# Reviewing a minibinder for a NifU-family FeS assembly protein

The target was a NifU-family SUF system FeS assembly protein from Bacteria candidate phyla, possibly a single domain of it.

Target sequence: MDDLYRSELMEIYKDPSHHGNLNNPSVVLEKQNAFCGDKLHLSIKIKNNIIEDAKFEGSLCFVSIIGAEFLIEEIIGKTIEEAKKIDQKKLLELINLNLSTSRVACATLTLKALQEALKKYDKKD

Starting binder sequence: GPKVEVVEDKPQRIVIQAQLGELIYHLVIRKHMVIIFKAVLKGGRYISLFVAETKDRKNAGEKLSKNAEAAEAQRMAGATEKTFQ

Backbone model:
Amino acid sequence: MDDLYRSELMEIYKDPSHHGNLNNPSVVLEKQNAFCGDKLHLSIKIKNNIIEDAKFEGSLCFVSIIGAEFLIEEIIGKTIEEAKKIDQKKLLELINLNLSTSRVACATLTLKALQEALKKYDKKD
Amino acid sequence: GPKVEVVEDKPQRIVIQAQLGELIYHLVIRKHMVIIFKAVLKGGRYISLFVAETKDRKNAGEKLSKNAEAAEAQRMAGATEKTFQ
């Protein structure tokens, strides 16, 4: 990881664009990583089968915040079906870091929450 | 004048470098933010690298345009050329 990319990730971490909580979400999901203790609250707004917005908050480490930010950046504007196709391989490619196994669990916490949230949303519809 | 180059062009991320001698700007453009780095290089190494500006994009999910961002990088590098030279 070069100095420029490291500085970029630090800027994202300092002021995450998607940090927060949506006022009127279509679906909410809380998830905790049993290995590192991270706790995530994910709120998603869906309109006409398109993910309009998403925000996250919680007790999250650096890698978990980066994972959440990159995932949300990727899913906004996508259909539910397109968002469901995002897997761990794609997310890790977007993050572009060499992560240990435990850090991969942190990086993918929000992805697992998204997958569960979309299943929950589909059951309501 | 400054040498402007698009060094990465992906749907989620565009990176533009504008170099004027030892002074380098890196514009890292993401869908929801732009981070502008100012750096000084000597002998191929950064002797300084810091965030000059961080901007939220007002229309999240707006498509990235390398041509528009390259024009912005050119304008920024030109504006600071007089300060550094």

All structures and binding changes here came from computer modelling, and none was measured.

## 1. R13K

The R13K mutant was predicted to keep its affinity. On the binder's second strand, Arg13 had rested against target Tyr5 and formed a salt bridge with Glu8. Lysine gave up Tyr5 but kept the bridge, suggesting that positive charge mattered most here. The starting binder remained the working design.

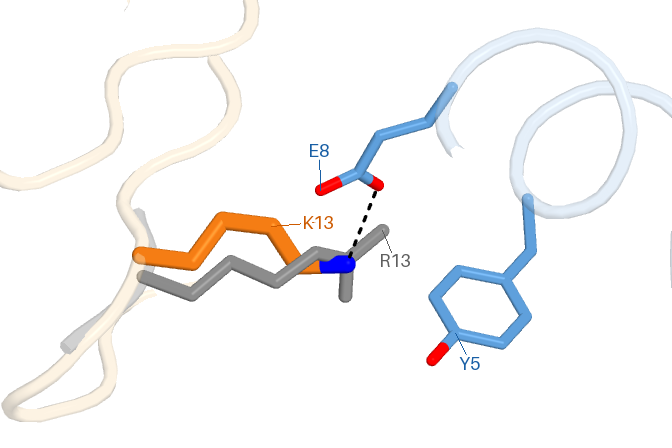
R13K beside target Tyr5 and Glu8, with the old side chain gray, the new one orange and target residues blue. Each close-up shows one of several predicted models, with close polar atoms joined by dashes; the text goes by what most predictions agree on, which may be fewer bonds.

## 2. F37V

For the F37V mutant, predicted affinity fell relative to the working design. Phe37, on the binder's fourth strand, had covered target Leu4, Ser7 and Glu8. Valine reached only the first two, so it was probably too small for this helical surface. The swap was dropped.

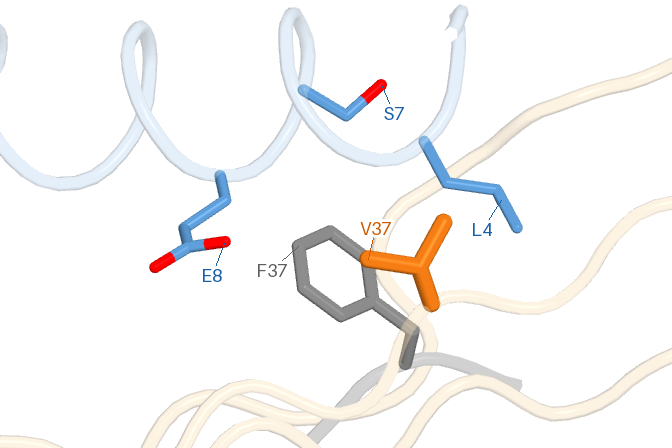
F37V with target Leu4, Ser7 and Glu8.

## 3. R30G and H32R

Modelled binding deteriorated sharply after R30G and H32R, and no reliable complex emerged. On the binder's third strand, Arg30 had bridged target Glu8 and Glu73 while touching Phe70. Binder His32, in the following loop, had hydrogen-bonded to target His18. Glycine could not supply those salt bridges, but either swap may have contributed.

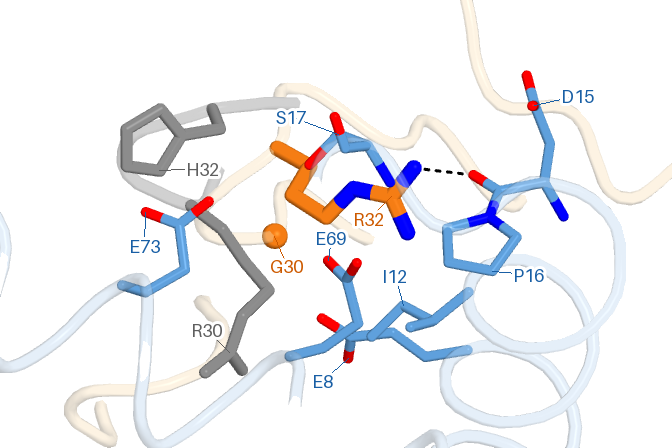
R30G and H32R near target Glu8, Ser17 and Glu73.

## 4. V28K

The V28K mutant lost much of its predicted affinity and could not be placed confidently on the target. Val28, on the binder's third strand, had sat against target Glu8. Although lysine complements that charge, its length may have crowded a spot suited to a compact side chain.

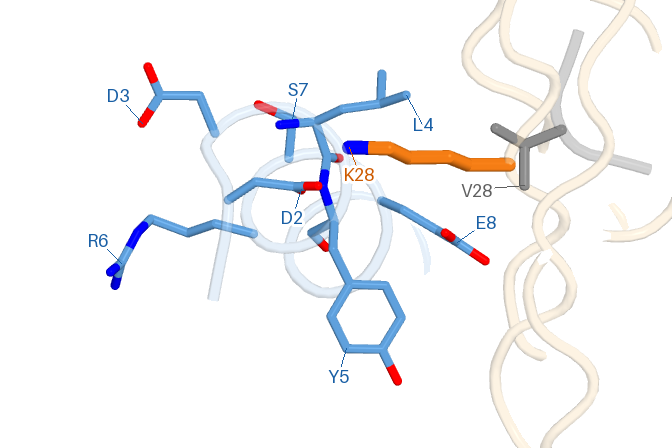
V28K laid onto the earlier design's pose, near target Leu4, Tyr5 and Glu8.

## 5. K31P and M33R

With K31P and M33R, computed affinity fell. Proline retained the binder loop's contact with target Glu73. On the fourth strand, binder Met33 had only grazed the target, whereas arginine hydrogen-bonded to Ser17 and the backbone of Glu11 and Asp15. However, binder Leu49 left target Asp3 and Leu4. The new bonds apparently did not offset the pair's costs.

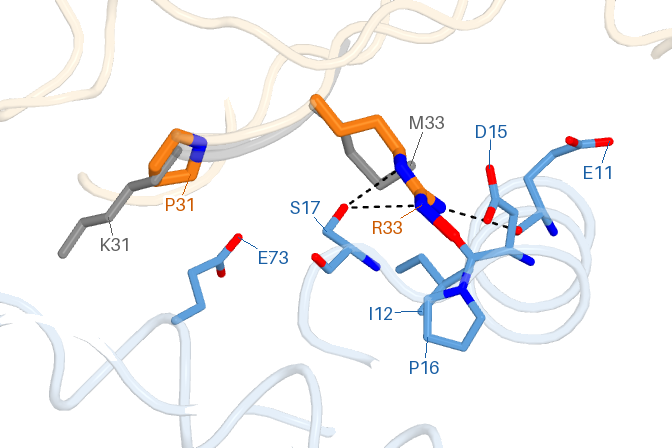
K31P and M33R with target Glu11, Asp15, Ser17 and Glu73.

## 6. R30Y and Y46N

Predicted binding deteriorated greatly after R30Y and Y46N, leaving no dependable pose. Neutral tyrosine could not reproduce binder Arg30's salt bridges to target Glu8 and Glu73. Binder Tyr46, on the fifth strand, had only brushed target Asp3, but its replacement could not be ruled out as a cause.

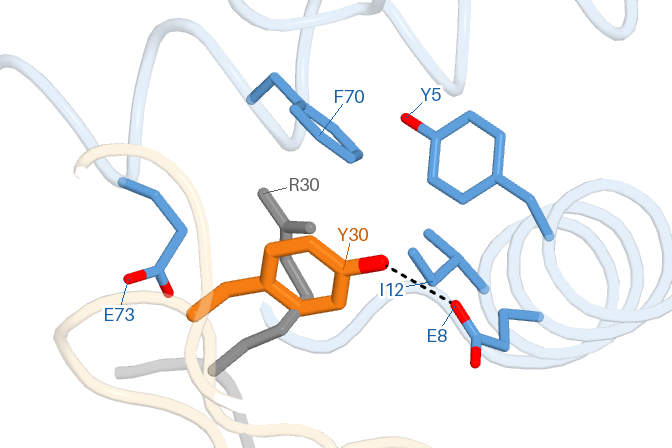
R30Y among target Glu8, Phe70 and Glu73.

## 7. F50P

The F50P mutant gained substantially in predicted affinity and became the working design. Phe50, on the binder's fifth strand, had made no consistent target contact, whereas proline nestled against target Glu11. Binder Phe37 also reached Glu11, and binder Lys31 gained a salt bridge to target Glu74, although binder Ile35 and Leu49 lost contacts. Proline restricts the backbone, so it may have reshaped the strand and reseated the binder.

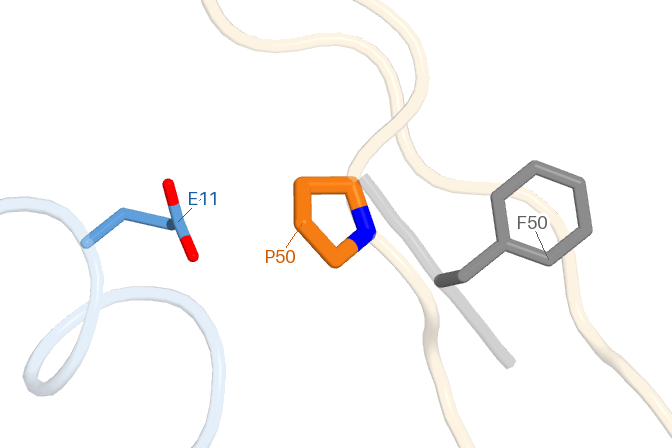
F50P beside target Glu11.

## 8. K55R

For the K55R mutant, predicted affinity fell relative to the working design, which now carried F50P. Binder Lys55, in a loop, had touched target Asp15 and Ser17, forming both a salt bridge and a backbone hydrogen bond with Asp15. Arginine kept all of this and added a hydrogen bond to Ser17, so the contacts did not explain the decline.

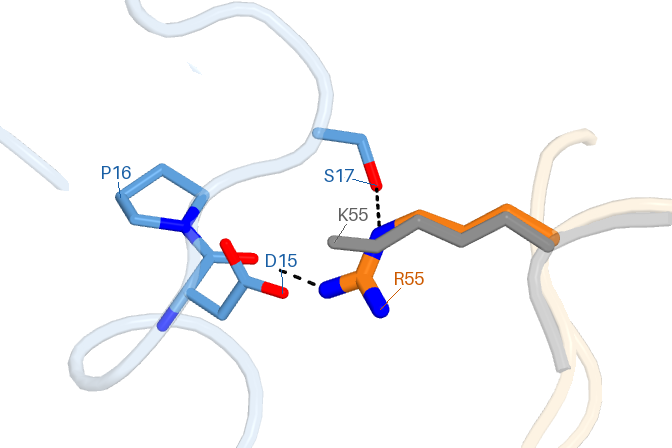
K55R with target Asp15, Pro16 and Ser17.

## 9. K31H

Modelled binding deteriorated after K31H. Binder Lys31 had lain against target Glu73 and paired with Glu74. Histidine, shorter and mostly neutral, lost the bridge and scarcely reached Glu73. Binder Lys55 also lost its bonds to target Asp15. Lysine's reach and charge probably suited this acidic patch better.

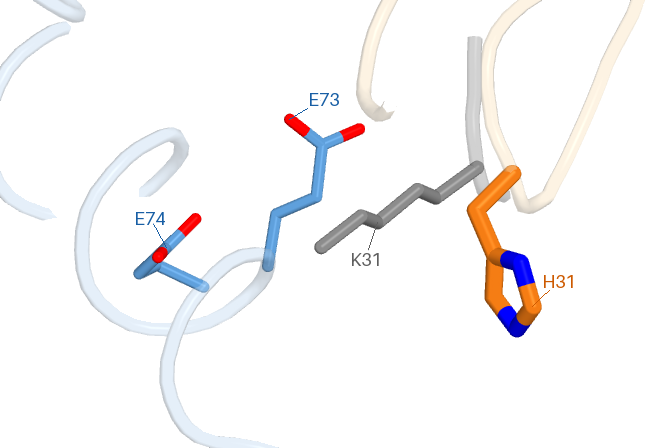
K31H beside target Glu73 and Glu74.

## 10. Q12N and F37L

The mutant combining Q12N and F37L lost a great deal of predicted affinity. In a binder loop, Gln12 had touched target Leu94; asparagine instead met Glu73 and hydrogen-bonded to Glu74, which lost its bridge to binder Lys31. Leucine at binder position 37 retained target Leu4, Ser7 and Glu8 but missed Glu11. Either change could have been costly.

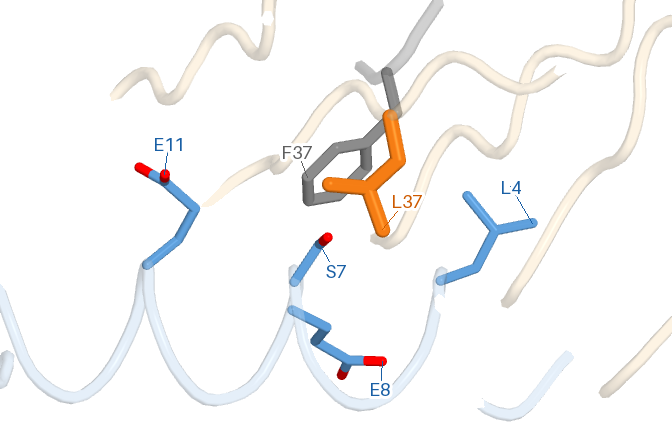
F37L with target Leu4, Ser7, Glu8 and Glu11.

## 11. R30K

For the R30K mutant, computed affinity fell steeply, and no trustworthy pose was found. This swap isolated binder position 30 and preserved its charge. Arginine's longer reach and broad guanidinium group were probably needed to engage target Glu8 and Glu73 together.

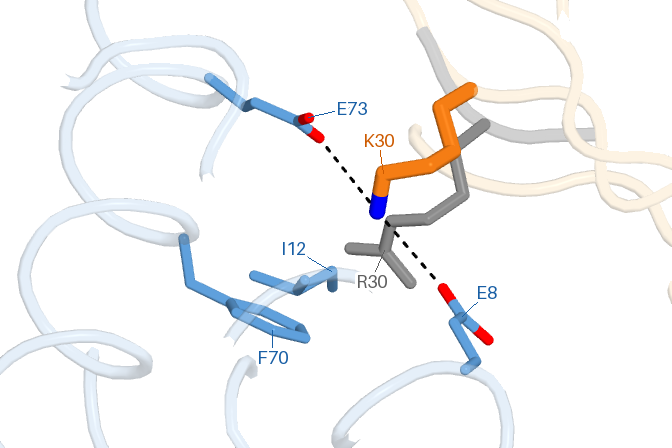
R30K among target Glu8, Ile12, Phe70 and Glu73.

## 12. E53K and K55N

Predicted binding improved after E53K and K55N, and both joined F50P in the working design. Glu53, on the binder's fifth strand, had placed a negative charge near target Glu11 and Asp15. Lysine instead lay against Glu11, formed a salt bridge with Asp15 and hydrogen-bonded to its backbone. Binder Asn55 gave up the old salt bridge but still hydrogen-bonded to Asp15 and touched target Ser17.

Elsewhere, binder Lys31 traded its bridge to target Glu74 for hydrogen bonds to the backbone of Glu73 and Ile76. Relief of charge repulsion was a plausible reason for the gain, but neither swap was tested alone.

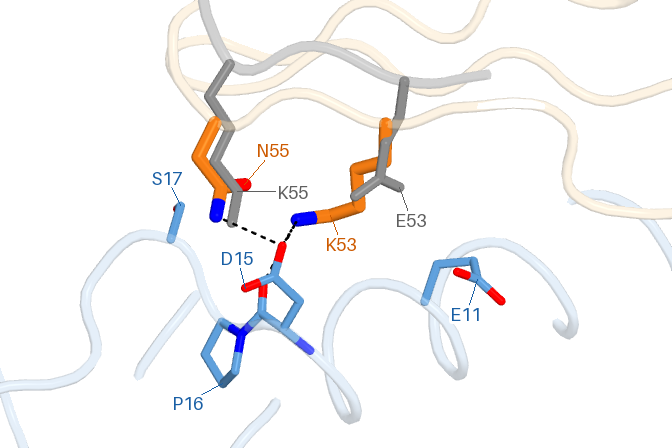
E53K and K55N with target Glu11, Asp15 and Ser17.

## 13. M33A

The M33A mutant was expected to keep its affinity. Binder Met33 had by now settled against target Ile12, while alanine merely skimmed Ser17. Binder His32 and Asn55 gained hydrogen bonds to that serine, perhaps compensating. The methionine seemed dispensable, but the working design retained it.

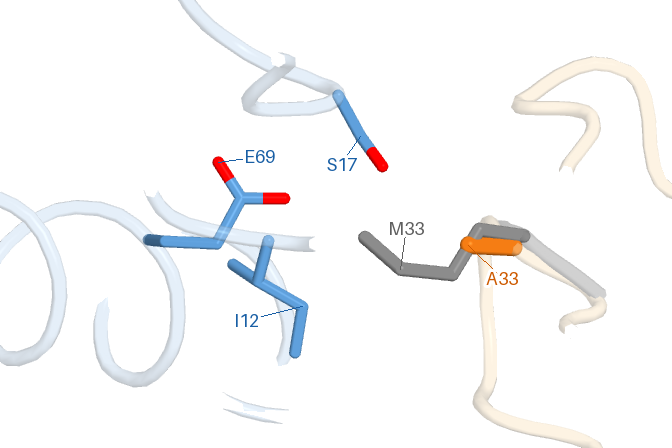
M33A near target Ile12, Ser17 and Glu69.

## 14. R13Y and F37M

With R13Y and F37M, predicted affinity fell drastically, and the complex could not be modelled with confidence. Tyrosine removed the charge that had paired binder Arg13 with target Glu8. Flexible methionine replaced the binder ring spanning target Leu4, Ser7, Glu8 and Glu11. Their separate costs were unknown.

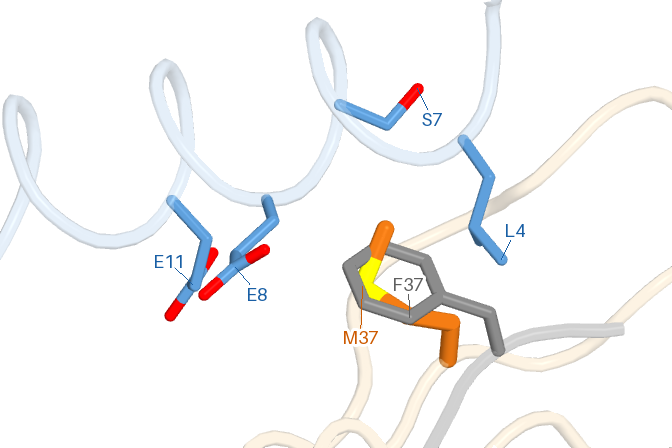
F37M with target Leu4, Ser7, Glu8 and Glu11.

## 15. R30Y and H32K

Computed binding deteriorated severely after R30Y and H32K. Binder Tyr30 hydrogen-bonded to target Glu8 and touched Ile12, but both salt bridges and the Phe70 contact disappeared. Binder Lys32 still touched target His18, without histidine's hydrogen bond or its contact with Ile76. The result fitted a need for arginine at position 30, though the swaps shared the blame in unknown proportions.

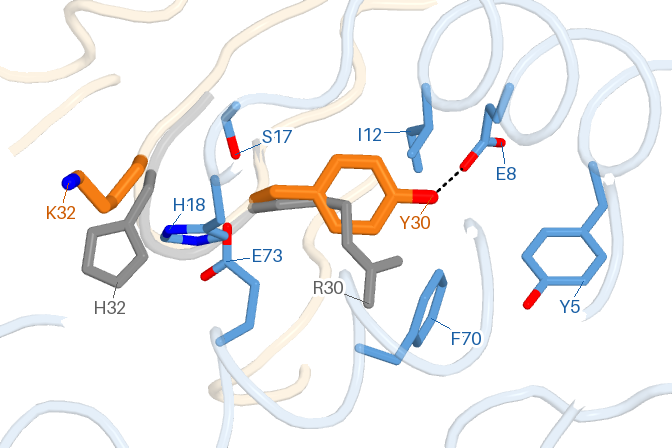
R30Y and H32K with target Glu8, Ile12, His18 and Glu73.

## 16. F37R and Y46N

The mutant carrying F37R and Y46N lost heavily in predicted affinity and had no credible pose. Arginine could in principle pair with the target's nearby glutamates, but probably made a poor partner for Leu4 compared with binder Phe37. The loss of binder Tyr46, despite its marginal contact with target Asp3, may also have mattered.

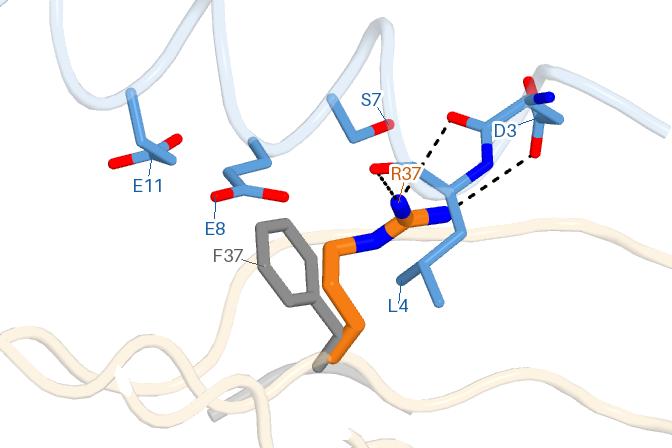
F37R near target Asp3, Leu4, Ser7, Glu8 and Glu11.

## 17. K31P

For K31P alone, modelled affinity fell relative to the working design. Proline still touched target Glu73 but lost binder Lys31's hydrogen bonds to the backbone of Glu73 and Ile76. Binder Gln12 also left target Leu94. As with histidine, the replacement apparently lacked lysine's long reach to polar partners.

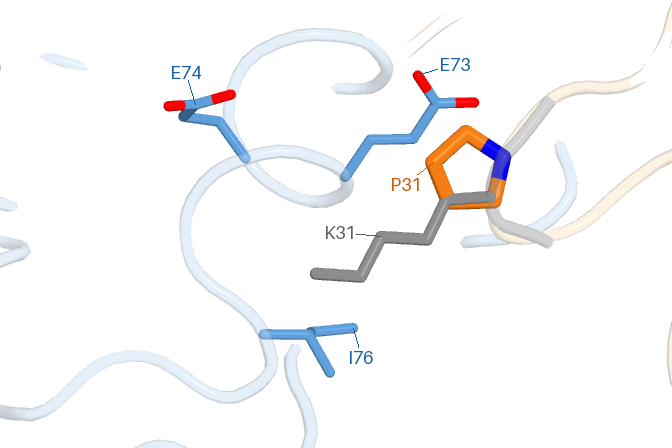
K31P beside target Glu73, Glu74 and Ile76.

## 18. M33R and N55K

Predicted binding deteriorated considerably after M33R and N55K. Binder Arg33 kept the contact with target Ile12 and hydrogen-bonded to Ser17 and the backbone of Asp15. Meanwhile, binder Lys55 lost asparagine's hold on both Asp15 and Ser17, and binder Lys53 lost its target Glu11 contact and Asp15 backbone bond. The three positive side chains may have competed for the same target loop.

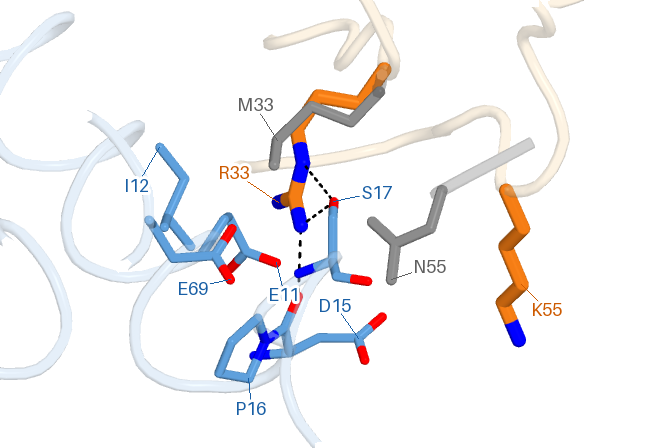
M33R and N55K with target Glu11, Ile12, Asp15 and Ser17.

## 19. Y46M

The Y46M mutant suffered a large loss of predicted affinity. Both side chains at this binder position only grazed target Asp3, and contacts elsewhere were both gained and lost, offering no clear explanation. Tyrosine may have supported the binder's own fold, which would also fit the two pairs containing Y46N.

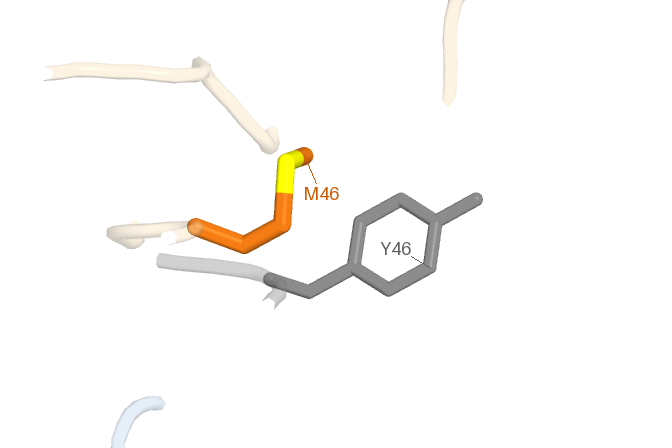
Y46M, with no target residue close enough to be drawn.

## The final design and what the target favored

The best design came from mutant 12 and carried F50P, E53K and K55N. It was predicted to bind far better than the start, with a confidently modelled interface.

Final binder sequence: GPKVEVVEDKPQRIVIQAQLGELIYHLVIRKHMVIIFKAVLKGGRYISLPVAKTNDRKNAGEKLSKNAEAAEAQRMAGATEKTFQ

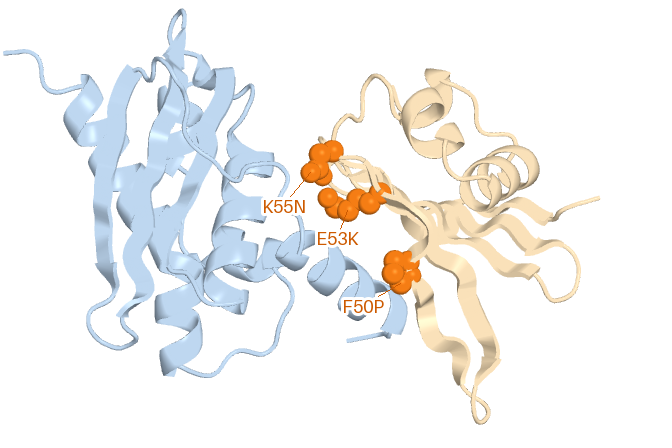
The final complex, with the target pale blue, the binder pale orange and side chains that differ from the start as orange spheres.

The predictions favored precisely placed positive charges against this acidic target. Binder Arg30 spanned target Glu8 and Glu73, and even lysine could not replace it. Binder position 13 accepted arginine or lysine opposite Glu8, while position 31 preferred lysine near Glu73. At target Asp15, the favored binder pairing was Lys53 with neutral Asn55.

Along the target helix from Leu4 to Glu11, the models favored compact Val28, aromatic Phe37 and rigid Pro50 on the binder. They also supported keeping binder Tyr46 despite its minimal contact. Binder His32 suited target His18, though it was never changed alone, and position 33 tolerated methionine or alanine.

The predictions argued against replacing binder Arg30, Phe37 or Tyr46, and against adding charge indiscriminately. Lysine at binder position 28, arginine at 55 and both pairs with arginine at 33 all lowered predicted affinity, in some cases despite forming extra hydrogen bonds.